A nanobody against a bacterial nucleotidyltransferase domain

The target, a bacterial polymerase beta nucleotidyltransferase domain-containing protein, has the sequence: MINLDQGHLETVKRILAEHVPEFDVLAFGSRVTETVKEFSDLDLVIMTEEPLPLRRYTRLLNAFSESNLPIKVDVVDWSTTDESFRVIINRGTEVVHSAK

The starting binder, a 125-residue nanobody, has the sequence: EVQLVESGGGLVQPGGSLRLSCAASGVTGSIDGMGWFRQAPGKGREFVATHVKVGNNERTNYADSVKGRFTISRDNAGNSVYLQMNSLRAEDTAVYYCLFLIASEDSPDGLDEYWGQGTQVTVSS

Structure prediction before any mutation:
């Protein structure tokens, strides 16, 4: 269960479906594994096999930046992570968007 | 109008170093993405190094073939991007292009894409 307001979660899902519809996107970090404060970051990982092209990644970040979300959204590209960071991610995840 | 001016290419021996520069003028929006791409003869254009900064998100990526040898950087004003190329190899021979992604006020999530004309890097013994 993602610890996030349902209206904000709906906004996140809409942005992901628009910009990266072909990838699974998972939430991880404090909003999945811990008791969170109201304004804690939302940590997302896009389950890529190769780095997202610069333009797509930048557009996705712009969409989050231009949204009215009251929280910071951090977006990680799975293919660019190392094994030690992947262990951290895999401690707990929740699906936010399923590949279409 | 945004214009990009590339410089710093040339001929170098294997193991040598070059520093590429790309300066933008006429910028009216934030520069959210910057990068270097290259195209070897008879091949498609390939990613070399990129840098993204949007809000609190900041990411730098390198192609596997250049990791540990090339470094992308940006000046403090943010209108220039650099590529420091060390330990150059023959397979690094290509035309190198800089890329800027600049925020567009036409759309809340829109980006304008600008490419340099390219600078030749030749690594030969």
């Amino acid at each position: 269960m993602i610890n996030l307001d349902q209206g904000h979660l709906e906004t996140v899902k809409r942005i992901l479906a628009e910009h990266v519809p072909e990838f699974d996107v998972l939430a991880f970090g404090s909003r999945v594994t811990e008791t969170v404060k109201e304004f804690s970051d939302l940590d997302l990982v896009i389950m890529t096999e190769e780095p997202l092209p610069l333009r797509r990644y930048t557009r996705l970040l712009n969409a989050f930046s231009e949204s009215n979300l009251p929280i910071k959204v951090d977006v990680v590209d799975w293919s660019t992570t190392d094994e030690s960071f992947r262990v951290i991610i895999n401690r707990g995840t929740e699906v936010v968007h399923s590949a279409k | 109008e945004v214009q990009l001016v590339e410089s710093g290419g040339g001929l170098v021996q294997p193991g040598g170093s070059l520093r590429l520069s790309c300066a933008a003028s006429g910028v009216t929006g934030s520069i959210d993405g910057m990068g270097w791409f290259r195209q070897a003869p008879g091949k498609g254009r390939e990613f070399v190094a990129t840098h993204v900064k949007v809000g609190n998100n900041e990411r730098t990526n390198y192609a596997d073939s250049v990791k540990g040898r090339f470094t992308i950087s940006r000046d403090n004003a943010g209108n220039s991007v650099y590529l420091q190329m060390n330990s150059l190899r023959a397979e690094d021979t290509a035309v190198y292009y800089c890329l800027f992604l600049i925020a567009s006020e036409d759309s809340p999530d829109g980006l304008d894409e600008y490419w340099g004309q390219g600078t030749q890097v030749t690594v030969s013994s």

The site centers on a target helix bearing Leu54, Arg55, Tyr57, Thr58, Arg59, Leu61 and Asn62. Beside it lie a loop at Pro51 to Pro53 and a strand running from Val73 to Asp77. The binder's CDR1 and CDR3 loops meet the helix, while CDR2 spans helix and strand. Numbering is sequential along each chain and follows no antibody scheme. All structures and effects on binding here are computed estimates, not measurements.

In the first step, the Leu101Lys and Gly110Asp variant is predicted to bind far less strongly than the starting design. Binder Leu101, in CDR3, rests against target Leu54 and Arg55, while Gly110 has no lasting contact. The variant finds no reliable placement on the target. A positive lysine may be unwelcome beside a leucine and an arginine, but the two mutations cannot be judged separately.

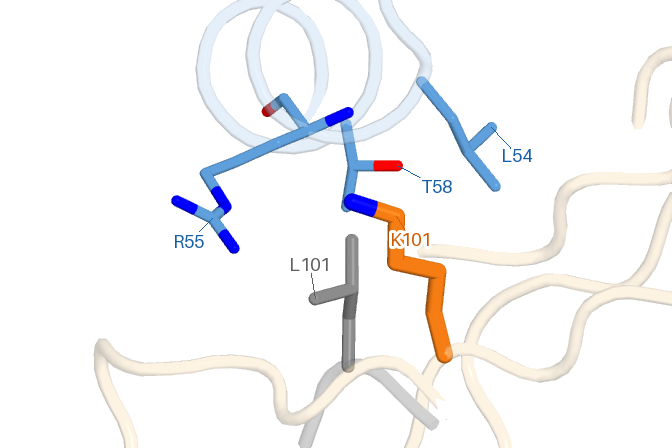
Leu101Lys beside target Leu54, Arg55 and Thr58, with the old side chain gray, the new one orange and target residues blue, as in all close-ups. In every panel, a dashed line is a polar contact in that particular model; the description keeps to bonds found in a majority of the models.

Leu111Phe is expected to make the binder neither tighter nor looser than the running best. The new CDR3 ring preserves the leucine's backbone hydrogen bond to target Arg55 and its packing on target Thr58 and Arg59, and also reaches target Asn62. Gains elsewhere come with losses, including the hydrogen bond from binder Asn57 to target Val73. Leucine stays.

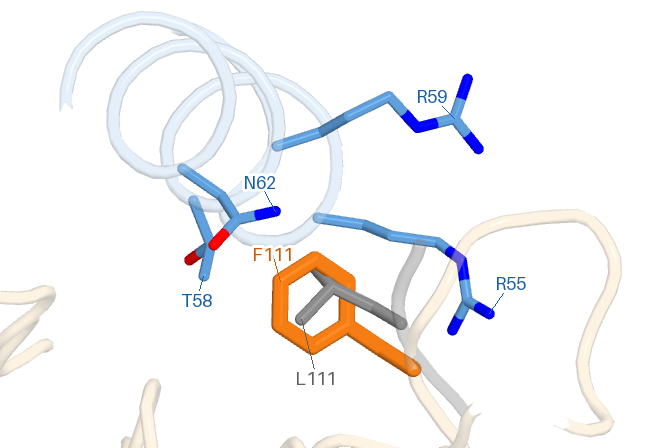
Leu111Phe with target Arg55, Thr58, Arg59 and Asn62.

Introducing Gly33Leu decreases the binder's predicted affinity. This CDR1 glycine only grazes target Thr58, and with leucine the complex has no dependable arrangement. The position may lack room for a large side chain, or the loop may need glycine's backbone freedom.

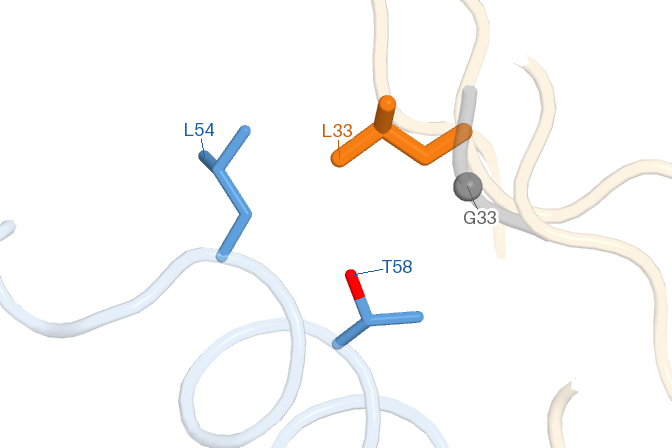
Gly33Leu with target Leu54 and Thr58.

The Leu99Ile and Glu113Phe variant is predicted to bind much less strongly. In CDR3, Leu99 lies against target Leu54, and Glu113 forms a salt bridge with target Arg55. The variant cannot be placed with confidence. Removing the arginine's charge partner is a plausible cause, although isoleucine's different branching may contribute.

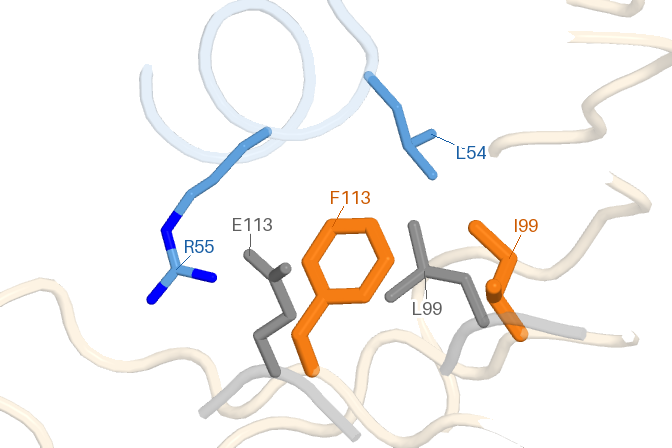
Leu99Ile and Glu113Phe with target Leu54 and Arg55.

Asp32Ser with Arg59Val is expected to leave the binder about as tight as the running best. In CDR1, the shorter serine gives up the aspartate's hydrogen bond to target Asn62 and its packing on target Thr58. In CDR2, valine leans on target Tyr57 as the arginine does, while binder Asn57 loses its hold on target Leu61 and Val75. These losses appear tolerable here, but the pair is not kept.

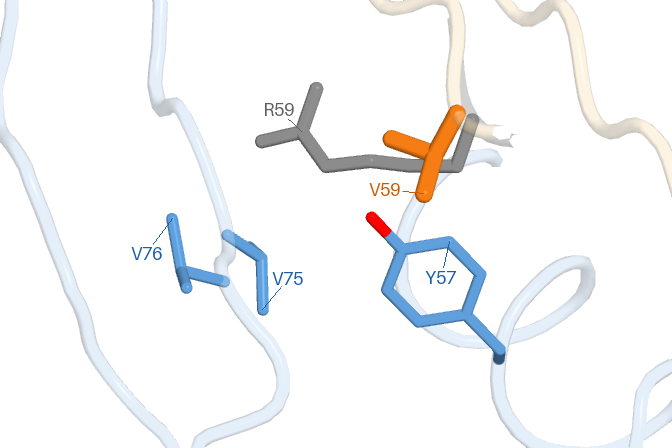
Arg59Val with target Tyr57, Val75 and Val76.

Introducing Asp109Thr increases the predicted affinity. The CDR3 aspartate only brushes target Arg59, whereas threonine packs against it, and binder Leu111 now reaches target Asn62. Some CDR2 packing is lost. An acid might seem the natural neighbor for an arginine, but this one makes no salt bridge, and a neutral side chain may sit more easily along the arginine's hydrocarbon stem. This variant becomes the running best.

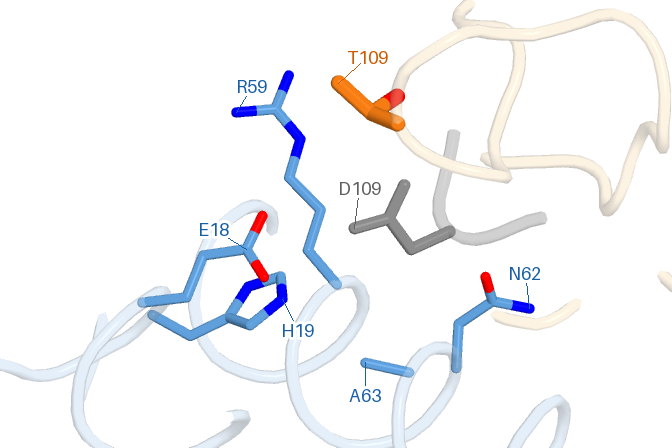
Asp109Thr with target Arg59, Asn62 and Ala63.

The Arg59Lys variant is predicted to bind far less strongly. In the new running best, binder Arg59 does more than rest on target Tyr57: it also hydrogen-bonds to the backbone of target Leu52 and forms a salt bridge with target Asp77. Lysine retains only the tyrosine contact, and the binder shifts. Charge alone seems insufficient, perhaps because only the broad guanidinium group can span both polar partners. Valine was tolerated earlier, but in a design that showed neither link.

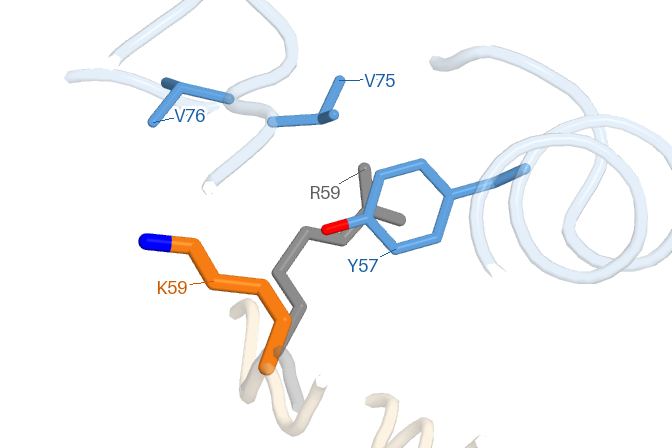
Arg59Lys with target Tyr57, Val75 and Val76.

Asn57Ser is expected to make the binder much looser than the running best. This CDR2 asparagine packs against target Leu61 and Asp74 and hydrogen-bonds to the backbone of target Val73 and Val75. An amide can both donate and accept hydrogen bonds, which suits an exposed strand edge, and serine is probably too short to substitute. Both bonds vanish, the binder moves, and its Arg59 loses target Leu52 and Asp77.

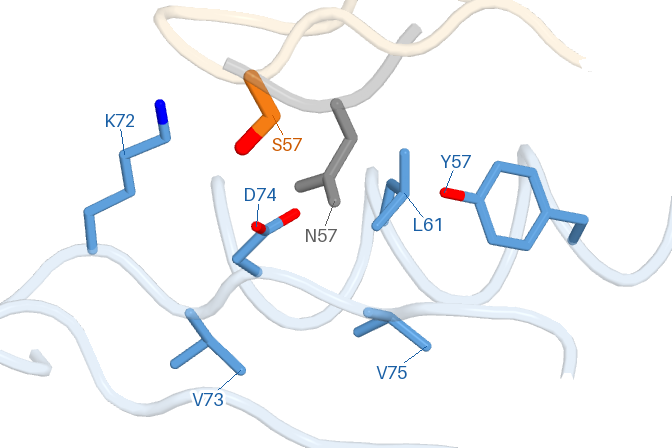
Asn57Ser with target Leu61, Val73, Asp74 and Val75.

Introducing Gly33Leu again, now alongside Thr109, greatly decreases the predicted affinity. The glycine lies just within reach of target Leu54 and Thr58, and leucine once more leaves the placement uncertain. The same direction in both backgrounds suggests a local constraint on size or backbone shape.

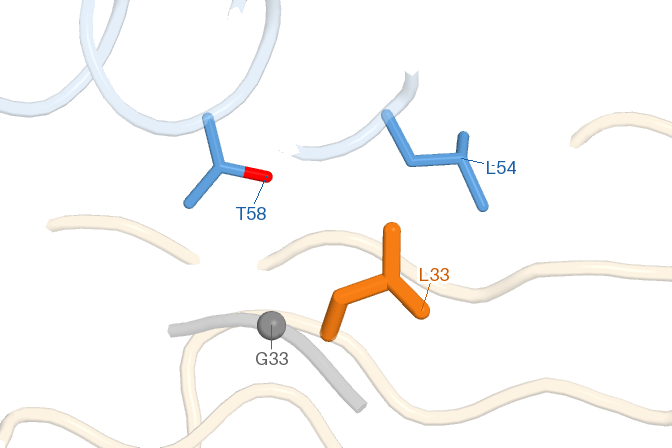
Gly33Leu with target Leu54 and Thr58.

The Gly55Ser and Asn57Ser variant is predicted to bind far less strongly. Binder Ser55, in CDR2, gains a hydrogen bond to target Ser65 where glycine had no regular partner. Binder Ser57 still touches target Leu61 but no longer bonds to the strand, and the binder changes position. The new hydrogen bond apparently cannot replace the asparagine's grip.

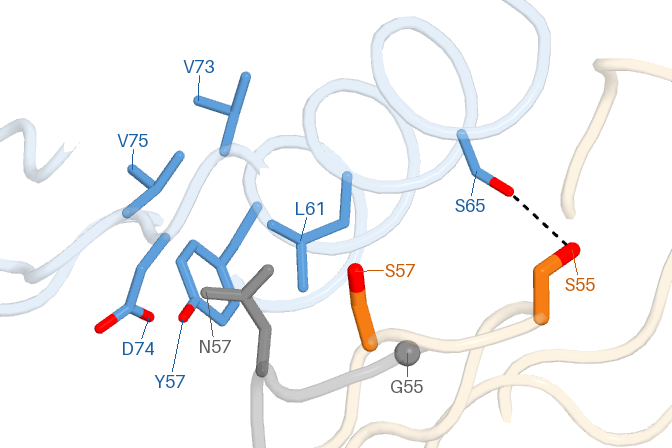
Gly55Ser and Asn57Ser with target Leu61, Ser65, Val73 and Val75.

Asn56Thr with Asn57Ser is expected to give a much looser binder than the running best. Binder Asn56 only skims target Asp41, Lys72 and Asp74, and threonine here merely brushes Lys72. The strand hydrogen bonds disappear, and the displaced binder again loses the polar links of its Arg59. Asn57Ser alone is enough to account for this.

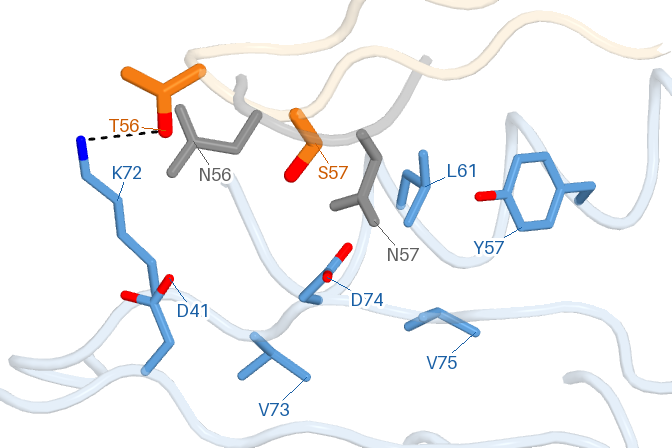
Asn56Thr and Asn57Ser with target Lys72, Val73, Asp74 and Val75.

Introducing Asn56Thr by itself leaves the predicted affinity about unchanged. With its neighbor intact, threonine packs on target Lys72 and hydrogen-bonds to target Asp74, while binder Asn57 stops packing on that aspartate. The exchange seems roughly even, and the mutation is not adopted at this step.

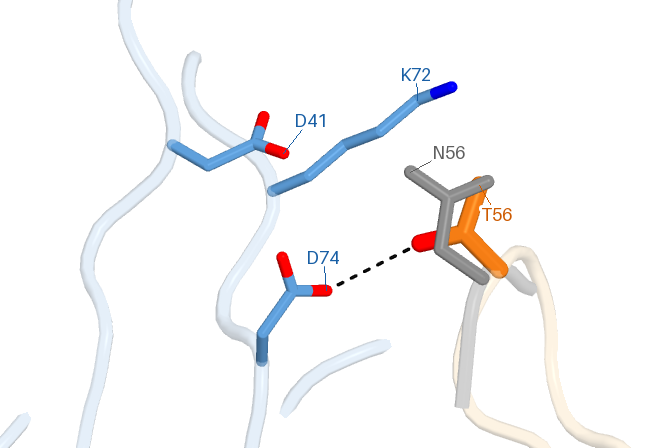
Asn56Thr with target Asp41, Lys72 and Asp74.

The Leu101Trp variant is predicted to bind much less strongly. Binder Leu101 nestles among target Leu54, Arg55 and Thr58, and no trustworthy complex emerges with tryptophan. Both side chains are hydrophobic, so the likely difficulty is fitting a large, rigid ring into a space suited to leucine.

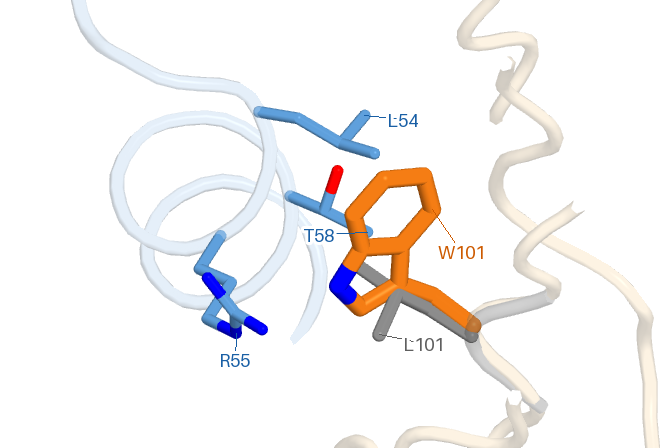
Leu101Trp with target Leu54, Arg55 and Thr58.

Asp32Gln with Asn57Ser is expected to make the binder looser than the running best. Glutamine hydrogen-bonds to target Asn62, which binder Asp32 now scarcely reaches. Serine again lets go of the strand, and as the binder shifts, its Arg59 parts from target Leu52 and Asp77. The drop is smaller than with Asn57Ser alone, so glutamine may compensate in part.

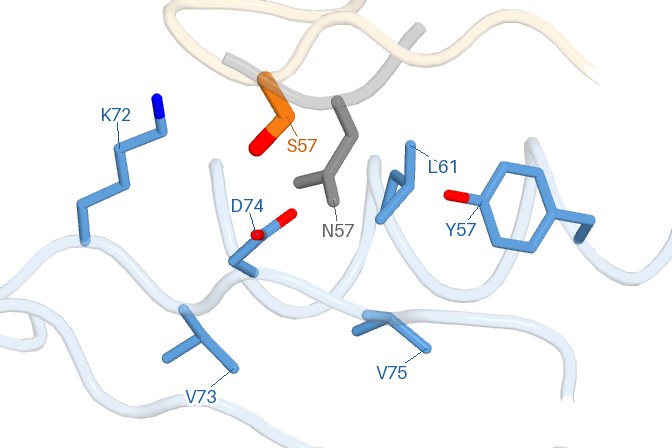
Asn57Ser with target Leu61, Val73, Asp74 and Val75.

Introducing Val52Phe and Arg59Asn sharply decreases the predicted affinity. Binder Val52, in CDR2, sits against target Tyr57 and Thr58, where phenylalanine may be too bulky. Asparagine lacks the length and charge that let binder Arg59 pair with target Asp77. The variant has no convincing placement, and either mutation could be responsible.

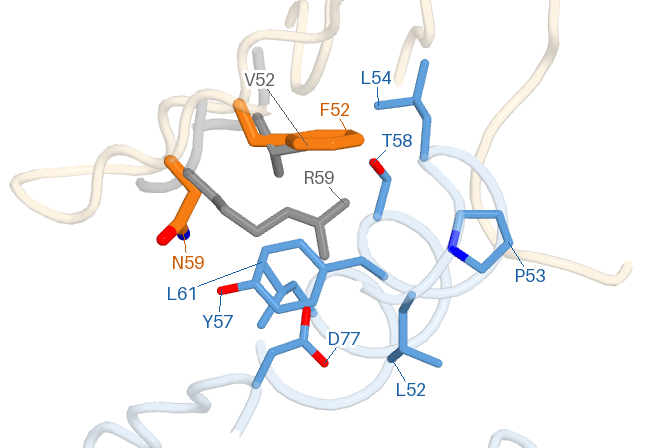
Val52Phe and Arg59Asn with target Leu52, Tyr57, Thr58 and Asp77.

The Arg59Tyr and Gly110Ala variant is predicted to bind less strongly. In a shifted complex, tyrosine lies against target Leu61, Lys72 and Asp74 and abandons the arginine's partners, while binder Asn57 loses its bond to target Val73. Binder Ala110 lacks even the glycine's faint contact with target Asn62 and Glu66. Aromatic packing seems a poor trade for the polar network, though alanine's share is unknown.

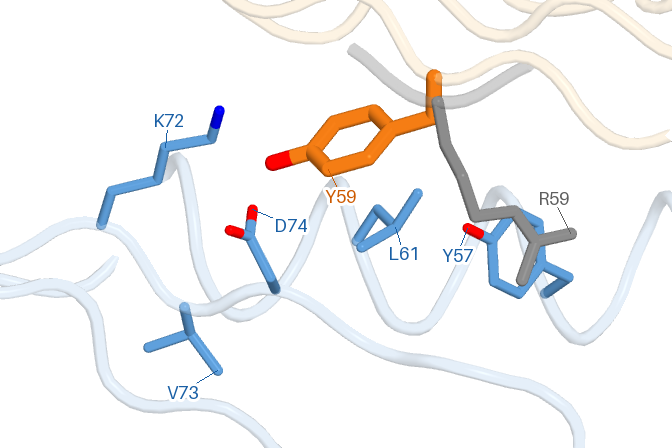
Arg59Tyr with target Tyr57, Leu61, Lys72 and Asp74.

Gly35Arg with Leu101Ile is expected to make the binder far looser than the running best. Binder Ile101 keeps the leucine's partners. In CDR1, arginine replaces a glycine that hardly reaches target Leu54, packing on that residue and hydrogen-bonding to the backbone of target Leu52. The binder moves, however, pulling its Thr50 off target Leu54 and its Asn57 off target Val75. The added bulk may force this move, but neither mutation is tested alone.

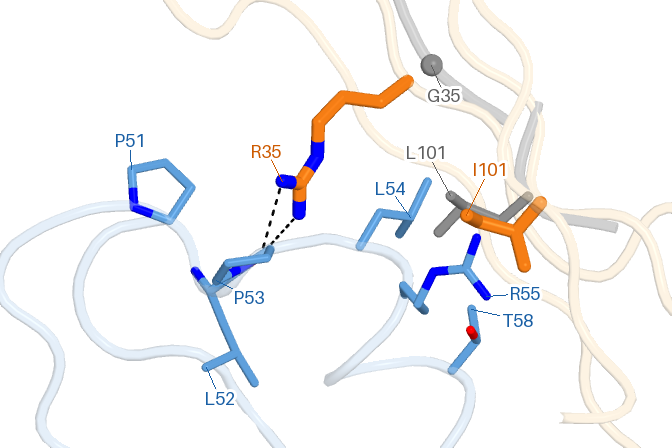
Gly35Arg and Leu101Ile with target Leu52, Leu54, Arg55 and Thr58.

Introducing Thr50Asp and Asn56Thr increases the predicted affinity. Binder Asp50, in CDR2, packs on target Leu54 just as threonine does, and binder Thr56 hydrogen-bonds to target Asp74. Since Asn56Thr alone makes little difference, the gain presumably comes from Thr50Asp or from the combination. The contacts do not explain why aspartate should help. Both mutations enter the running best.

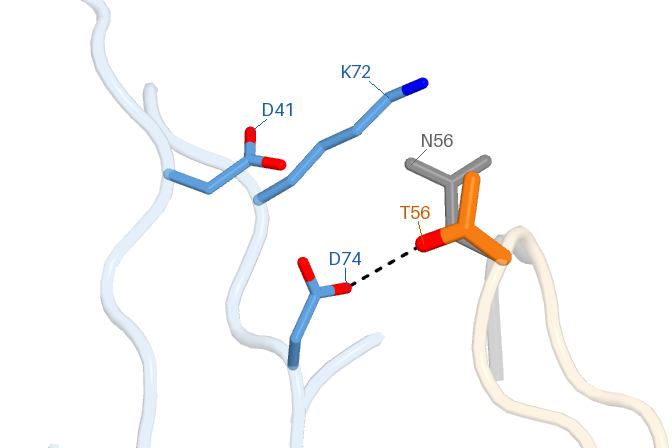
Asn56Thr with target Asp41, Lys72 and Asp74.

The Asp32Gln and Leu111Phe variant is predicted to bind about as strongly as the running best. Glutamine packs on target Thr58 and hydrogen-bonds to target Asn62, both of which the aspartate only grazes. Phenylalanine keeps target Thr58 and Arg59 but trades Asn62 for Arg55, while binder Leu101 loses its contact with target Arg55. Contacts seem to be redistributed without net benefit, and neither mutation is kept.

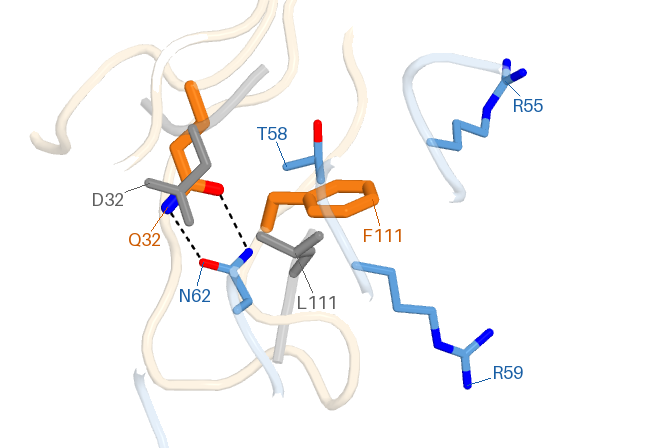
Asp32Gln and Leu111Phe with target Arg55, Thr58, Arg59 and Asn62.

The best design overall carries Thr50Asp, Asn56Thr and Asp109Thr. It is predicted to bind far more strongly than the starting design, although its modelled interface is only moderately certain.

Its sequence is: EVQLVESGGGLVQPGGSLRLSCAASGVTGSIDGMGWFRQAPGKGREFVADHVKVGTNERTNYADSVKGRFTISRDNAGNSVYLQMNSLRAEDTAVYYCLFLIASEDSPTGLDEYWGQGTQVTVSS

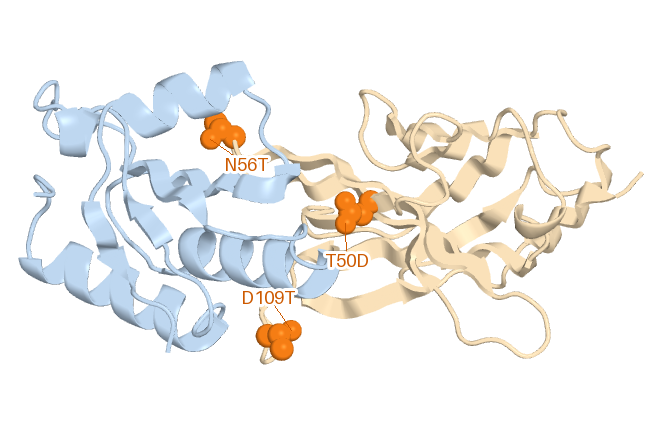
The final complex, with the target pale blue, the binder pale orange and the side chains that differ from the start as orange spheres.

Against this target, the predictions favor a binder that holds the strand with precise polar groups and covers the helix with medium-sized hydrophobic ones. In CDR2, they favor an amide at position 57 for the backbone of target Val73 and Val75, and arginine at 59 to join target Leu52, Tyr57 and Asp77. Binder Val52 and Val54 cover the helix, and Asp50 with Thr56 is the preferred pair tested at those positions. In CDR3, leucine suits position 101, leucine or phenylalanine suits 111, and Glu113 pairs with target Arg55 and Arg59. Threonine is favored over aspartate at 109, although it is not a firm contact in the final complex, and position 32 appears permissive.

The predictions argue against shortening binder Asn57, replacing binder Arg59 once its polar links are formed, and adding bulk at 33 or 101. With less certainty, because the mutations came in pairs, they also discourage large side chains at 35 and 52, a positive charge at 101 and loss of the acid at 113. New contacts bring no predicted gain here when they come with a shift that loosens CDR2's hold on the strand.